Substitutions in a nanobody against a fungal cyanovirin-N domain protein

The target is a cyanovirin-N domain-containing protein from Hypholoma sublateritium.

Target sequence: MQLTTTFIAVFATAFAAFRGAEAQGFGVTCTNPVLSGSILTATCGNGHGGQTNSALDLNACVGLSGGNLVCQSNGDFLAHGCTGCSLIDVVISCDCPGFTFITLDECVTNDFGLLTCS

Starting nanobody, numbered sequentially rather than by an antibody scheme: QVQLQESGGGLVQAGGSLRLSCAASGNIFSILATGWYRQAPGKERELVAGILSDGDTKYADSVKGRFTISRDNAKNTVYLQMNSLKPEDTAVYYCAVAVILRTPRGIRGVYWGQGTQVTVSS

Predicted starting complex, target first:
Amino acid sequence: MQLTTTFIAVFATAFAAFRGAEAQGFGVTCTNPVLSGSILTATCGNGHGGQTNSALDLNACVGLSGGNLVCQSNGDFLAHGCTGCSLIDVVISCDCPGFTFITLDECVTNDFGLLTCS
Amino acid sequence: QVQLQESGGGLVQAGGSLRLSCAASGNIFSILATGWYRQAPGKERELVAGILSDGDTKYADSVKGRFTISRDNAKNTVYLQMNSLKPEDTAVYYCAVAVILRTPRGIRGVYWGQGTQVTVSS
Repeated sequence: MQLTTTFIAVFATAFAAFRGAEAQGFGVTCTNPVLSGSILTATCGNGHGGQTNSALDLNACVGLSGGNLVCQSNGDFLAHGCTGCSLIDVVISCDCPGFTFITLDECVTNDFGLLTCS
Repeated sequence: QVQLQESGGGLVQAGGSLRLSCAASGNIFSILATGWYRQAPGKERELVAGILSDGDTKYADSVKGRFTISRDNAKNTVYLQMNSLKPEDTAVYYCAVAVILRTPRGIRGVYWGQGTQVTVSS
């Protein structure tokens, strides 16, 4: 049923196990994420009690598979026909050409104040 | 953890209507987005309708004008009203929810429902 993780399989959903609560998305330690074109910016904790403003081109982290946004190294999602993208918190949504969305916490992490692809 | 309870599927004649519900429960601080997906036998899963936390809604071209997504924030429930159903709408329908969890760190996650069958007879 679920492909990536699970817990219970009274009924089979729990293959798995899980994506773990300890997944480290940038949303945990960054604030004020903003999307402009393909560029994500945010203010991120740097691990020393301070913060860094950082920017990352999401074409490096996000691609398209079967019409759906996916985490993909150098996925180049805009070149594959995605338009109309917008951001709410860590969720990006686009028309690619059909509507699709993904949580960027799966694709982007905070590396000591710098946004990087996971 | 977050649990999604889907309901409202079933068998209906072409031209009929169904209303699907997806109720979320668990340690949710806020819901960022909900999507309804469908998968017919032999086809890839496709997103059919989505609603974002700001209220913006989006639809696949194949369902525009026939399907309406809506939500009840007090119940953490999202609905898909499906009107003028066609045999090609036959599929298993899944909801998926992007959330911020009520944990000390505010971890974000995506959770999927178990799926509910919709069958539209000609």

Every structure and change in binding described here is a computational prediction, and none has been measured.

What happens with I107L, a substitution in the binder's CDR3 loop, where isoleucine only grazes the target's A21 and V28? Predicted binding is about the same, so the starting design remains the parent, the design on which the next trial builds. Leucine settles against V28 while binder R108 stops packing against target G27, and the two changes may cancel.

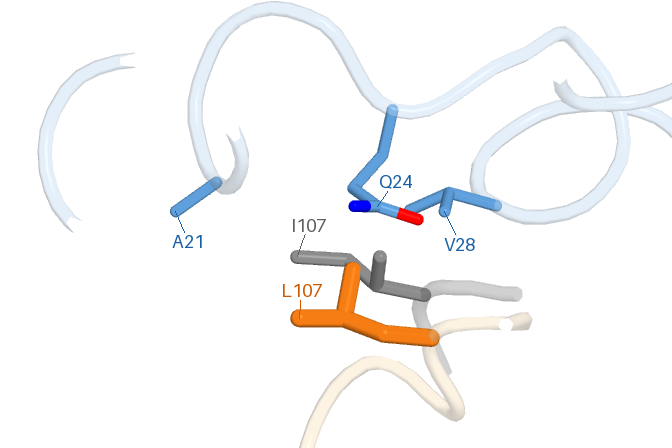
I107L near target A21, Q24 and V28, with the old side chain gray, the new one orange and target residues blue. These views use one predicted model apiece and draw its polar contacts as dashes; the text follows the consensus of the predictions, so the two can differ.

Binder L32, in CDR1, rests against target D89 and V91, and binder G50, in CDR2, brushes target F99. What do L32H and G50R do together? The variant is predicted to bind far more weakly than the parent. No reliable bound arrangement emerges, so there are no new contacts to explain the loss.

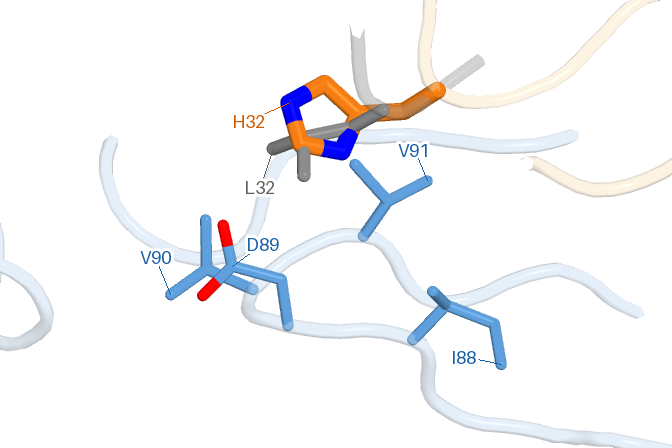
L32H beside target I88, D89, V90 and V91.

How does L32N fare alone, replacing that same leucine against target D89 and V91? It too is predicted to bind far more weakly, with no dependable placement on the target. Asparagine is close to leucine in size but polar, which suggests that the surface around V91 needs a hydrophobic partner.

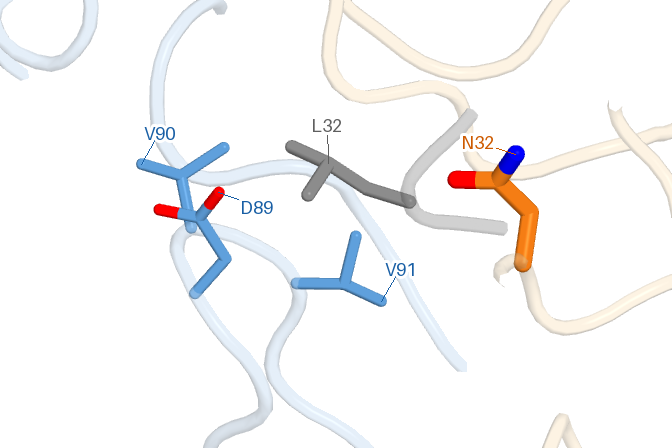
L32N beside target D89, V90 and V91.

What about D54E with Y111W, where the binder's aspartate leans on target I88 and its tyrosine makes no lasting target contact? The pair is predicted to bind more weakly. Both side chains grow, but the modelled complex is too uncertain to show whether either gets in the way.

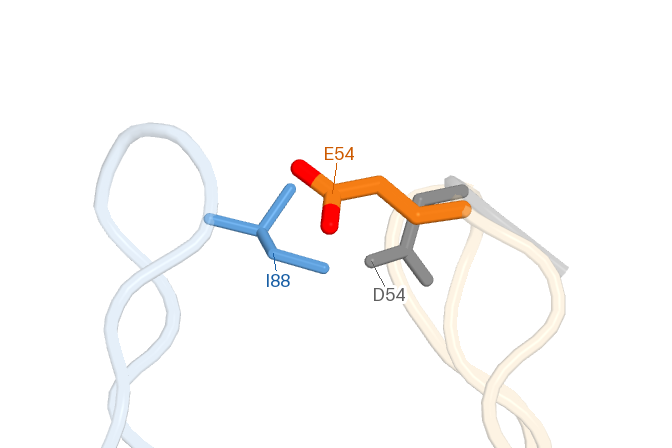
D54E next to target I88.

Binder S53 skims target I88, as binder I107 skims target A21 and V28. What comes of combining S53T with I107L? Weaker binding is predicted. Threonine now presses on I88 and leucine on V28, but the binder shifts and its R108 loses contact with target D105. Since I107L alone changes little, the cost probably comes from S53T or from the pairing.

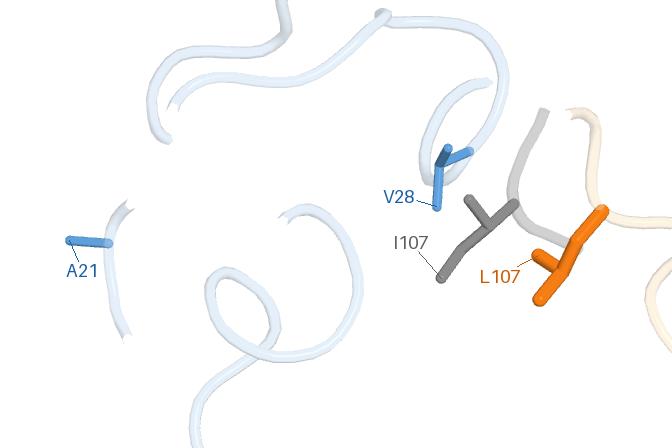
I107L, made together with S53T, near target A21 and V28.

In CDR2, L52 lies against target I88 and K58 against target F99. How does the binder respond to L52V and K58P? It is predicted to bind more weakly, and its position becomes uncertain. Valine has less reach, and proline removes a charge and constrains the backbone, so either could be responsible.

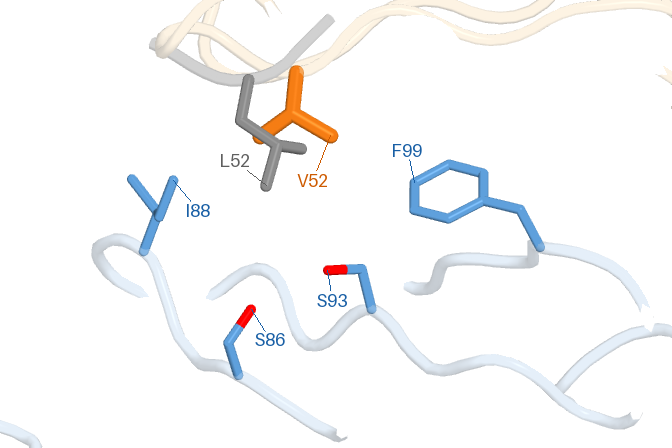
L52V among target S86, I88, S93 and F99.

What if K58R replaces that lysine on target F99, while V110T replaces a CDR3 valine resting on target T103? This design is predicted to bind far more tightly, and it becomes the parent. R58 keeps the F99 contact and adds a salt bridge to target D95, while T110 hydrogen-bonds to target T103 and E106. Each substitution roughly preserves shape while finding a polar partner, a plausible source of the gain, though the trial cannot divide the credit.

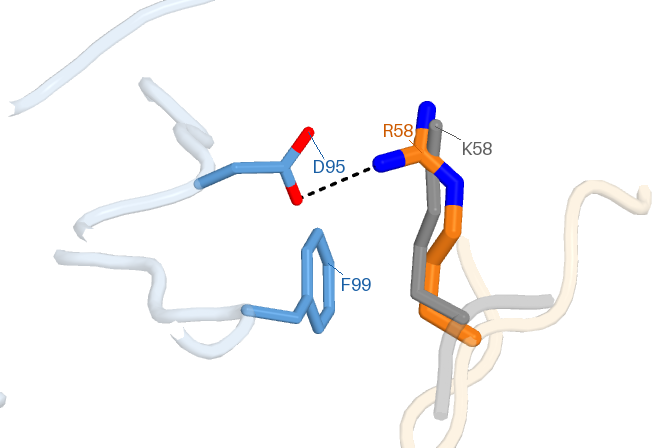
K58R with target D95 and F99.

Binder A33 sits against target F101, and binder R58 engages target D95 and F99. What follows from A33Q with R58W? The prediction is far weaker binding, with no trustworthy complex. Glutamine may crowd a space suited to alanine, and tryptophan cannot form the salt bridge, but their effects are not separated here.

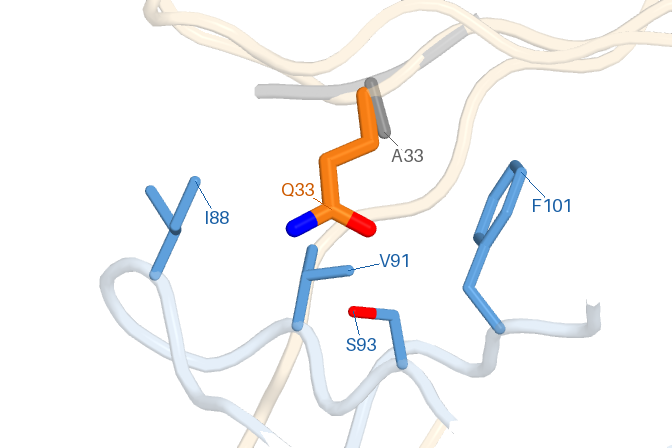
A33Q, laid onto the parent's pose, with target I88, V91, S93 and F101.

And L52Q with T110I, where the leucine touches target I88 and F99 and the threonine hydrogen-bonds to target T103 and E106? This variant is predicted to bind far more weakly. Q52 keeps I88 and bonds to target S93 but leaves F99. I110 lies against target F101, I102 and T103 without threonine's hydrogen bonds, and binder R45, in the framework, loses a backbone hydrogen bond to target N68. The new contacts apparently do not repay those given up.

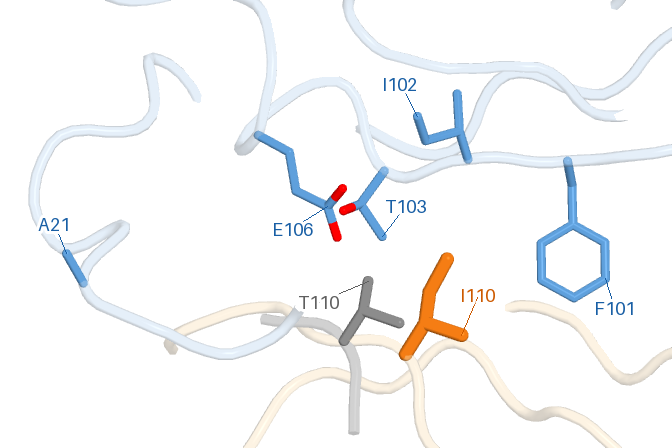
T110I among target A21, F101, I102, T103 and E106.

At the base of CDR3, A98 only just reaches target V91 and T103. What does adding a hydroxyl through A98S do? The binder is predicted to bind far more tightly, so A98S joins K58R and V110T in the parent. Serine hydrogen-bonds to T103, and binder T110 gains a backbone hydrogen bond to target E106. The hydroxyl seems small enough to fit and well placed to extend the neighboring polar network.

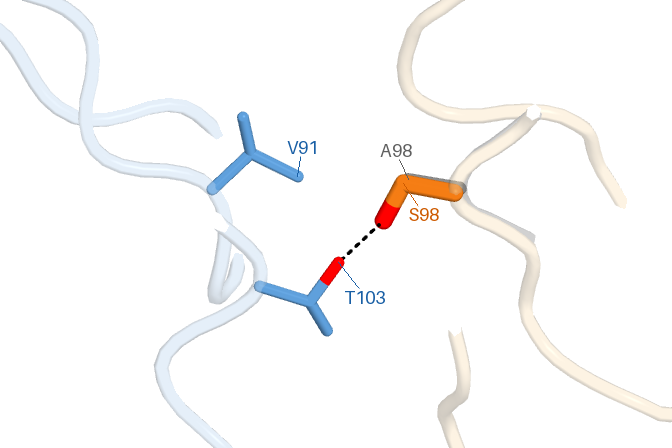
A98S beside target V91 and T103.

Binder R108 forms a salt bridge with target D89, hydrogen-bonds to the backbone of target G27, and lies along G27, V90 and D105. How does R108Y compare? Binding is predicted to be far weaker. Tyrosine keeps much of the packing and hydrogen-bonds to D89, but the salt bridge and the G27 bond go, as does the backbone bond between binder T110 and target E106. Covering the same surface is probably no substitute for arginine's charge and hydrogen-bond donors.

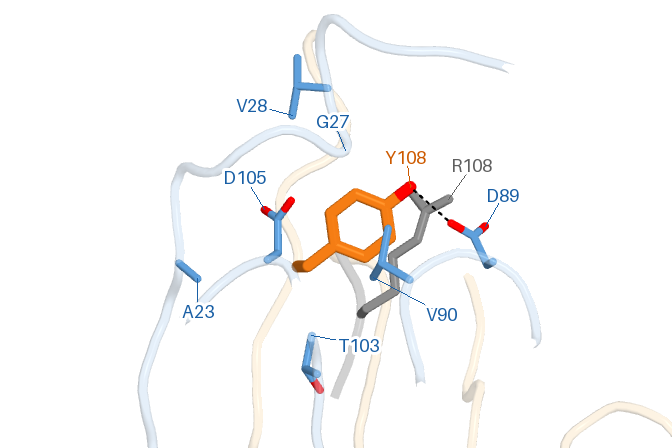
R108Y among target A23, G27, V28, D89, V90, T103 and D105.

What if R108Y, replacing the arginine paired with target D89, comes with G109Q, at a glycine that lightly touches target T103 and E106? The pair is also predicted to bind far more weakly than the parent. Tyrosine again bonds to D89, and glutamine merely brushes target G20 and A21. Binder A33 and L47 pick up target V91 and T100 respectively, but binder T110 loses its bond to T103 and its backbone bond to E106. The polar losses likely outweigh the added packing.

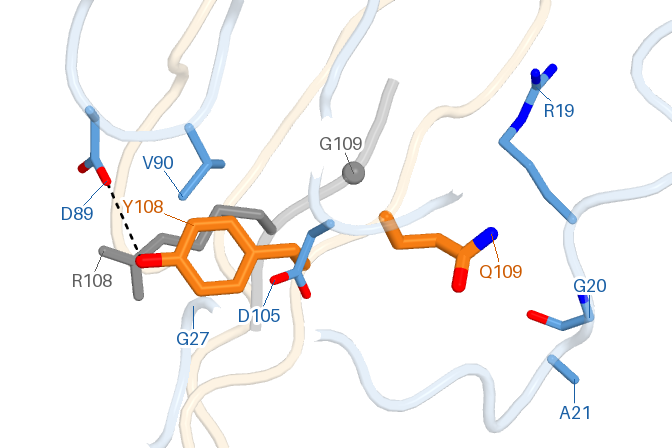
R108Y and G109Q with target R19, G20, A21, G27, D89, V90 and D105.

What does R58M do, putting a long, uncharged side chain where arginine pairs with target D95 and rests on F99? The design is predicted to bind far more weakly. It docks differently, with methionine against target A14 and F15. This suggests that a positive charge at binder position 58 helps hold the nanobody in place.

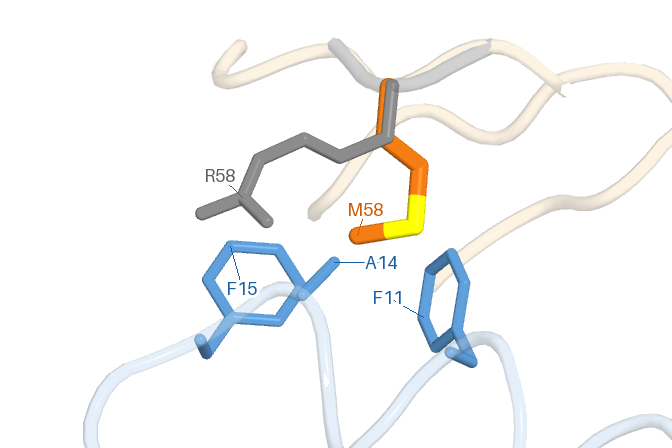
R58M, with the parent laid onto the new pose, near target F11, A14 and F15.

Binder G35 and S53 make only glancing contact with target F101 and I88, respectively. Where do G35Y and S53A lead? They lead to far weaker predicted binding. Tyrosine meets F101 and alanine still grazes I88, but the binder shifts. Its A33 leaves F101, and its R45 and T110 lose their backbone bonds to target N68 and E106. The bulky ring may push the surfaces out of register, although S53A could contribute.

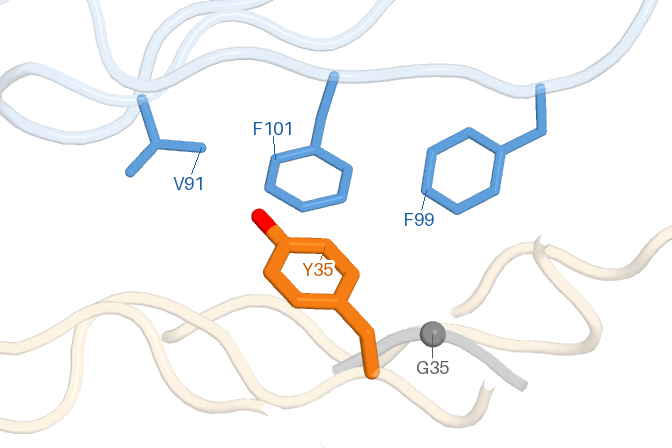
G35Y with target V91, F99 and F101.

In CDR3, R105 leans against target V28. What is the effect of R105I? Predicted binding is essentially unchanged, and the parent keeps its arginine. Isoleucine makes the same contact, so this position probably contributes through its hydrocarbon portion rather than its charge.

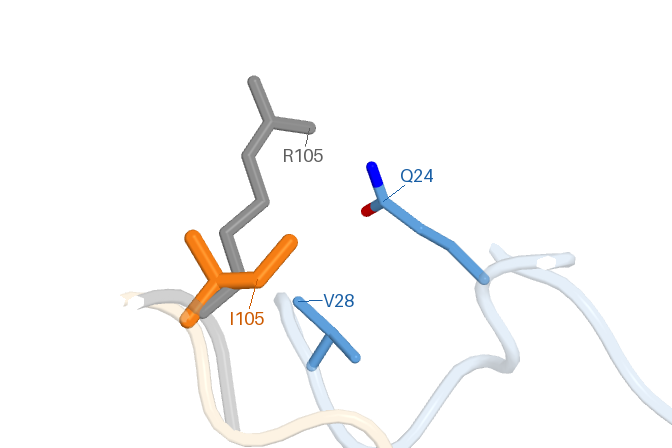
R105I near target Q24 and V28.

How about R108V, where the arginine reaches target G27, D89, V90 and D105? This variant is predicted to bind far more weakly. Valine retains only D105. Elsewhere, binder S53 hydrogen-bonds to D89, and binder A33 and L47 meet target V91 and T100, but binder T110 loses its bond to target T103 and its backbone bond to E106. As with tyrosine, losing arginine's interactions appears to unsettle the nearby loop too.

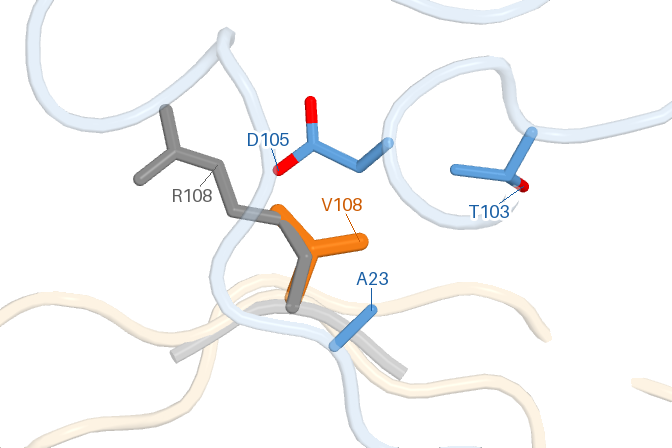
R108V, with the parent laid onto the new pose, near target A23, T103 and D105.

What do L32F and R105K bring, with the leucine against target D89 and V91 and the arginine against target V28? Far weaker binding is predicted, and no convincing bound arrangement is found. Because position 105 tolerates isoleucine, the larger ring at 32 is the likelier cause, though neither substitution is tested alone.

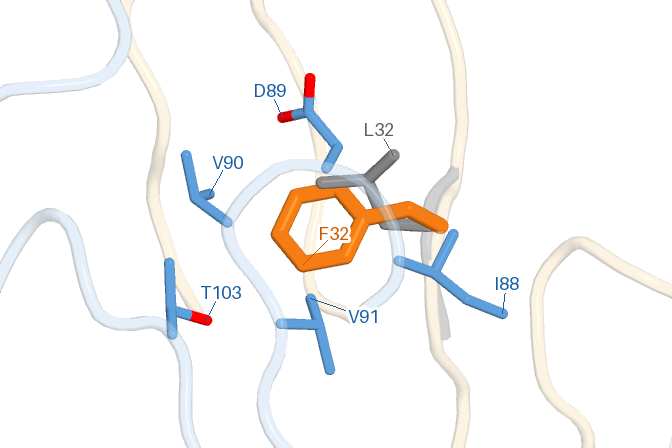
L32F, laid onto the parent's pose, with target I88, D89, V90, V91 and T103.

The best design carries K58R, A98S and V110T and is predicted to bind far more tightly than the starting nanobody, through a confidently modelled interface.

Its sequence: QVQLQESGGGLVQAGGSLRLSCAASGNIFSILATGWYRQAPGKERELVAGILSDGDTRYADSVKGRFTISRDNAKNTVYLQMNSLKPEDTAVYYCAVSVILRTPRGIRGTYWGQGTQVTVSS

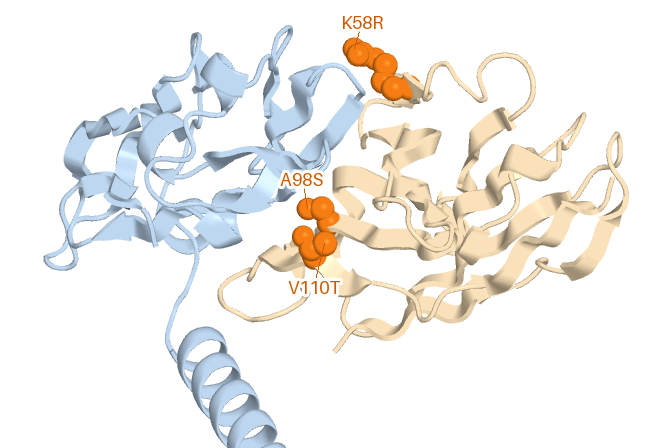
The final complex, with the target pale blue, the binder pale orange and the side chains from K58R, A98S and V110T as orange spheres.

What, then, does this target want from a binder? The predictions favor arginine at binder positions 58 and 108, each pairing with a target aspartate, D95 and D89 respectively, while lying against nearby residues. They also favor small hydroxyl side chains, serine at 98 and threonine at 110, to hydrogen-bond with target T103 and, from 110, E106.

Alongside these, they favor keeping the binder's L32, A33, L47 and L52 against the hydrophobic target surface of I88, V91, F99 and F101, although only L32 is tested alone and L47 is never varied. Binder positions 105 and 107 appear more forgiving. The predictions argue against removing the charge at 58 or 108 or making 32 polar, and more tentatively against adding bulk at 32, 33, 35 or 50, or trading established hydrogen bonds for extra packing.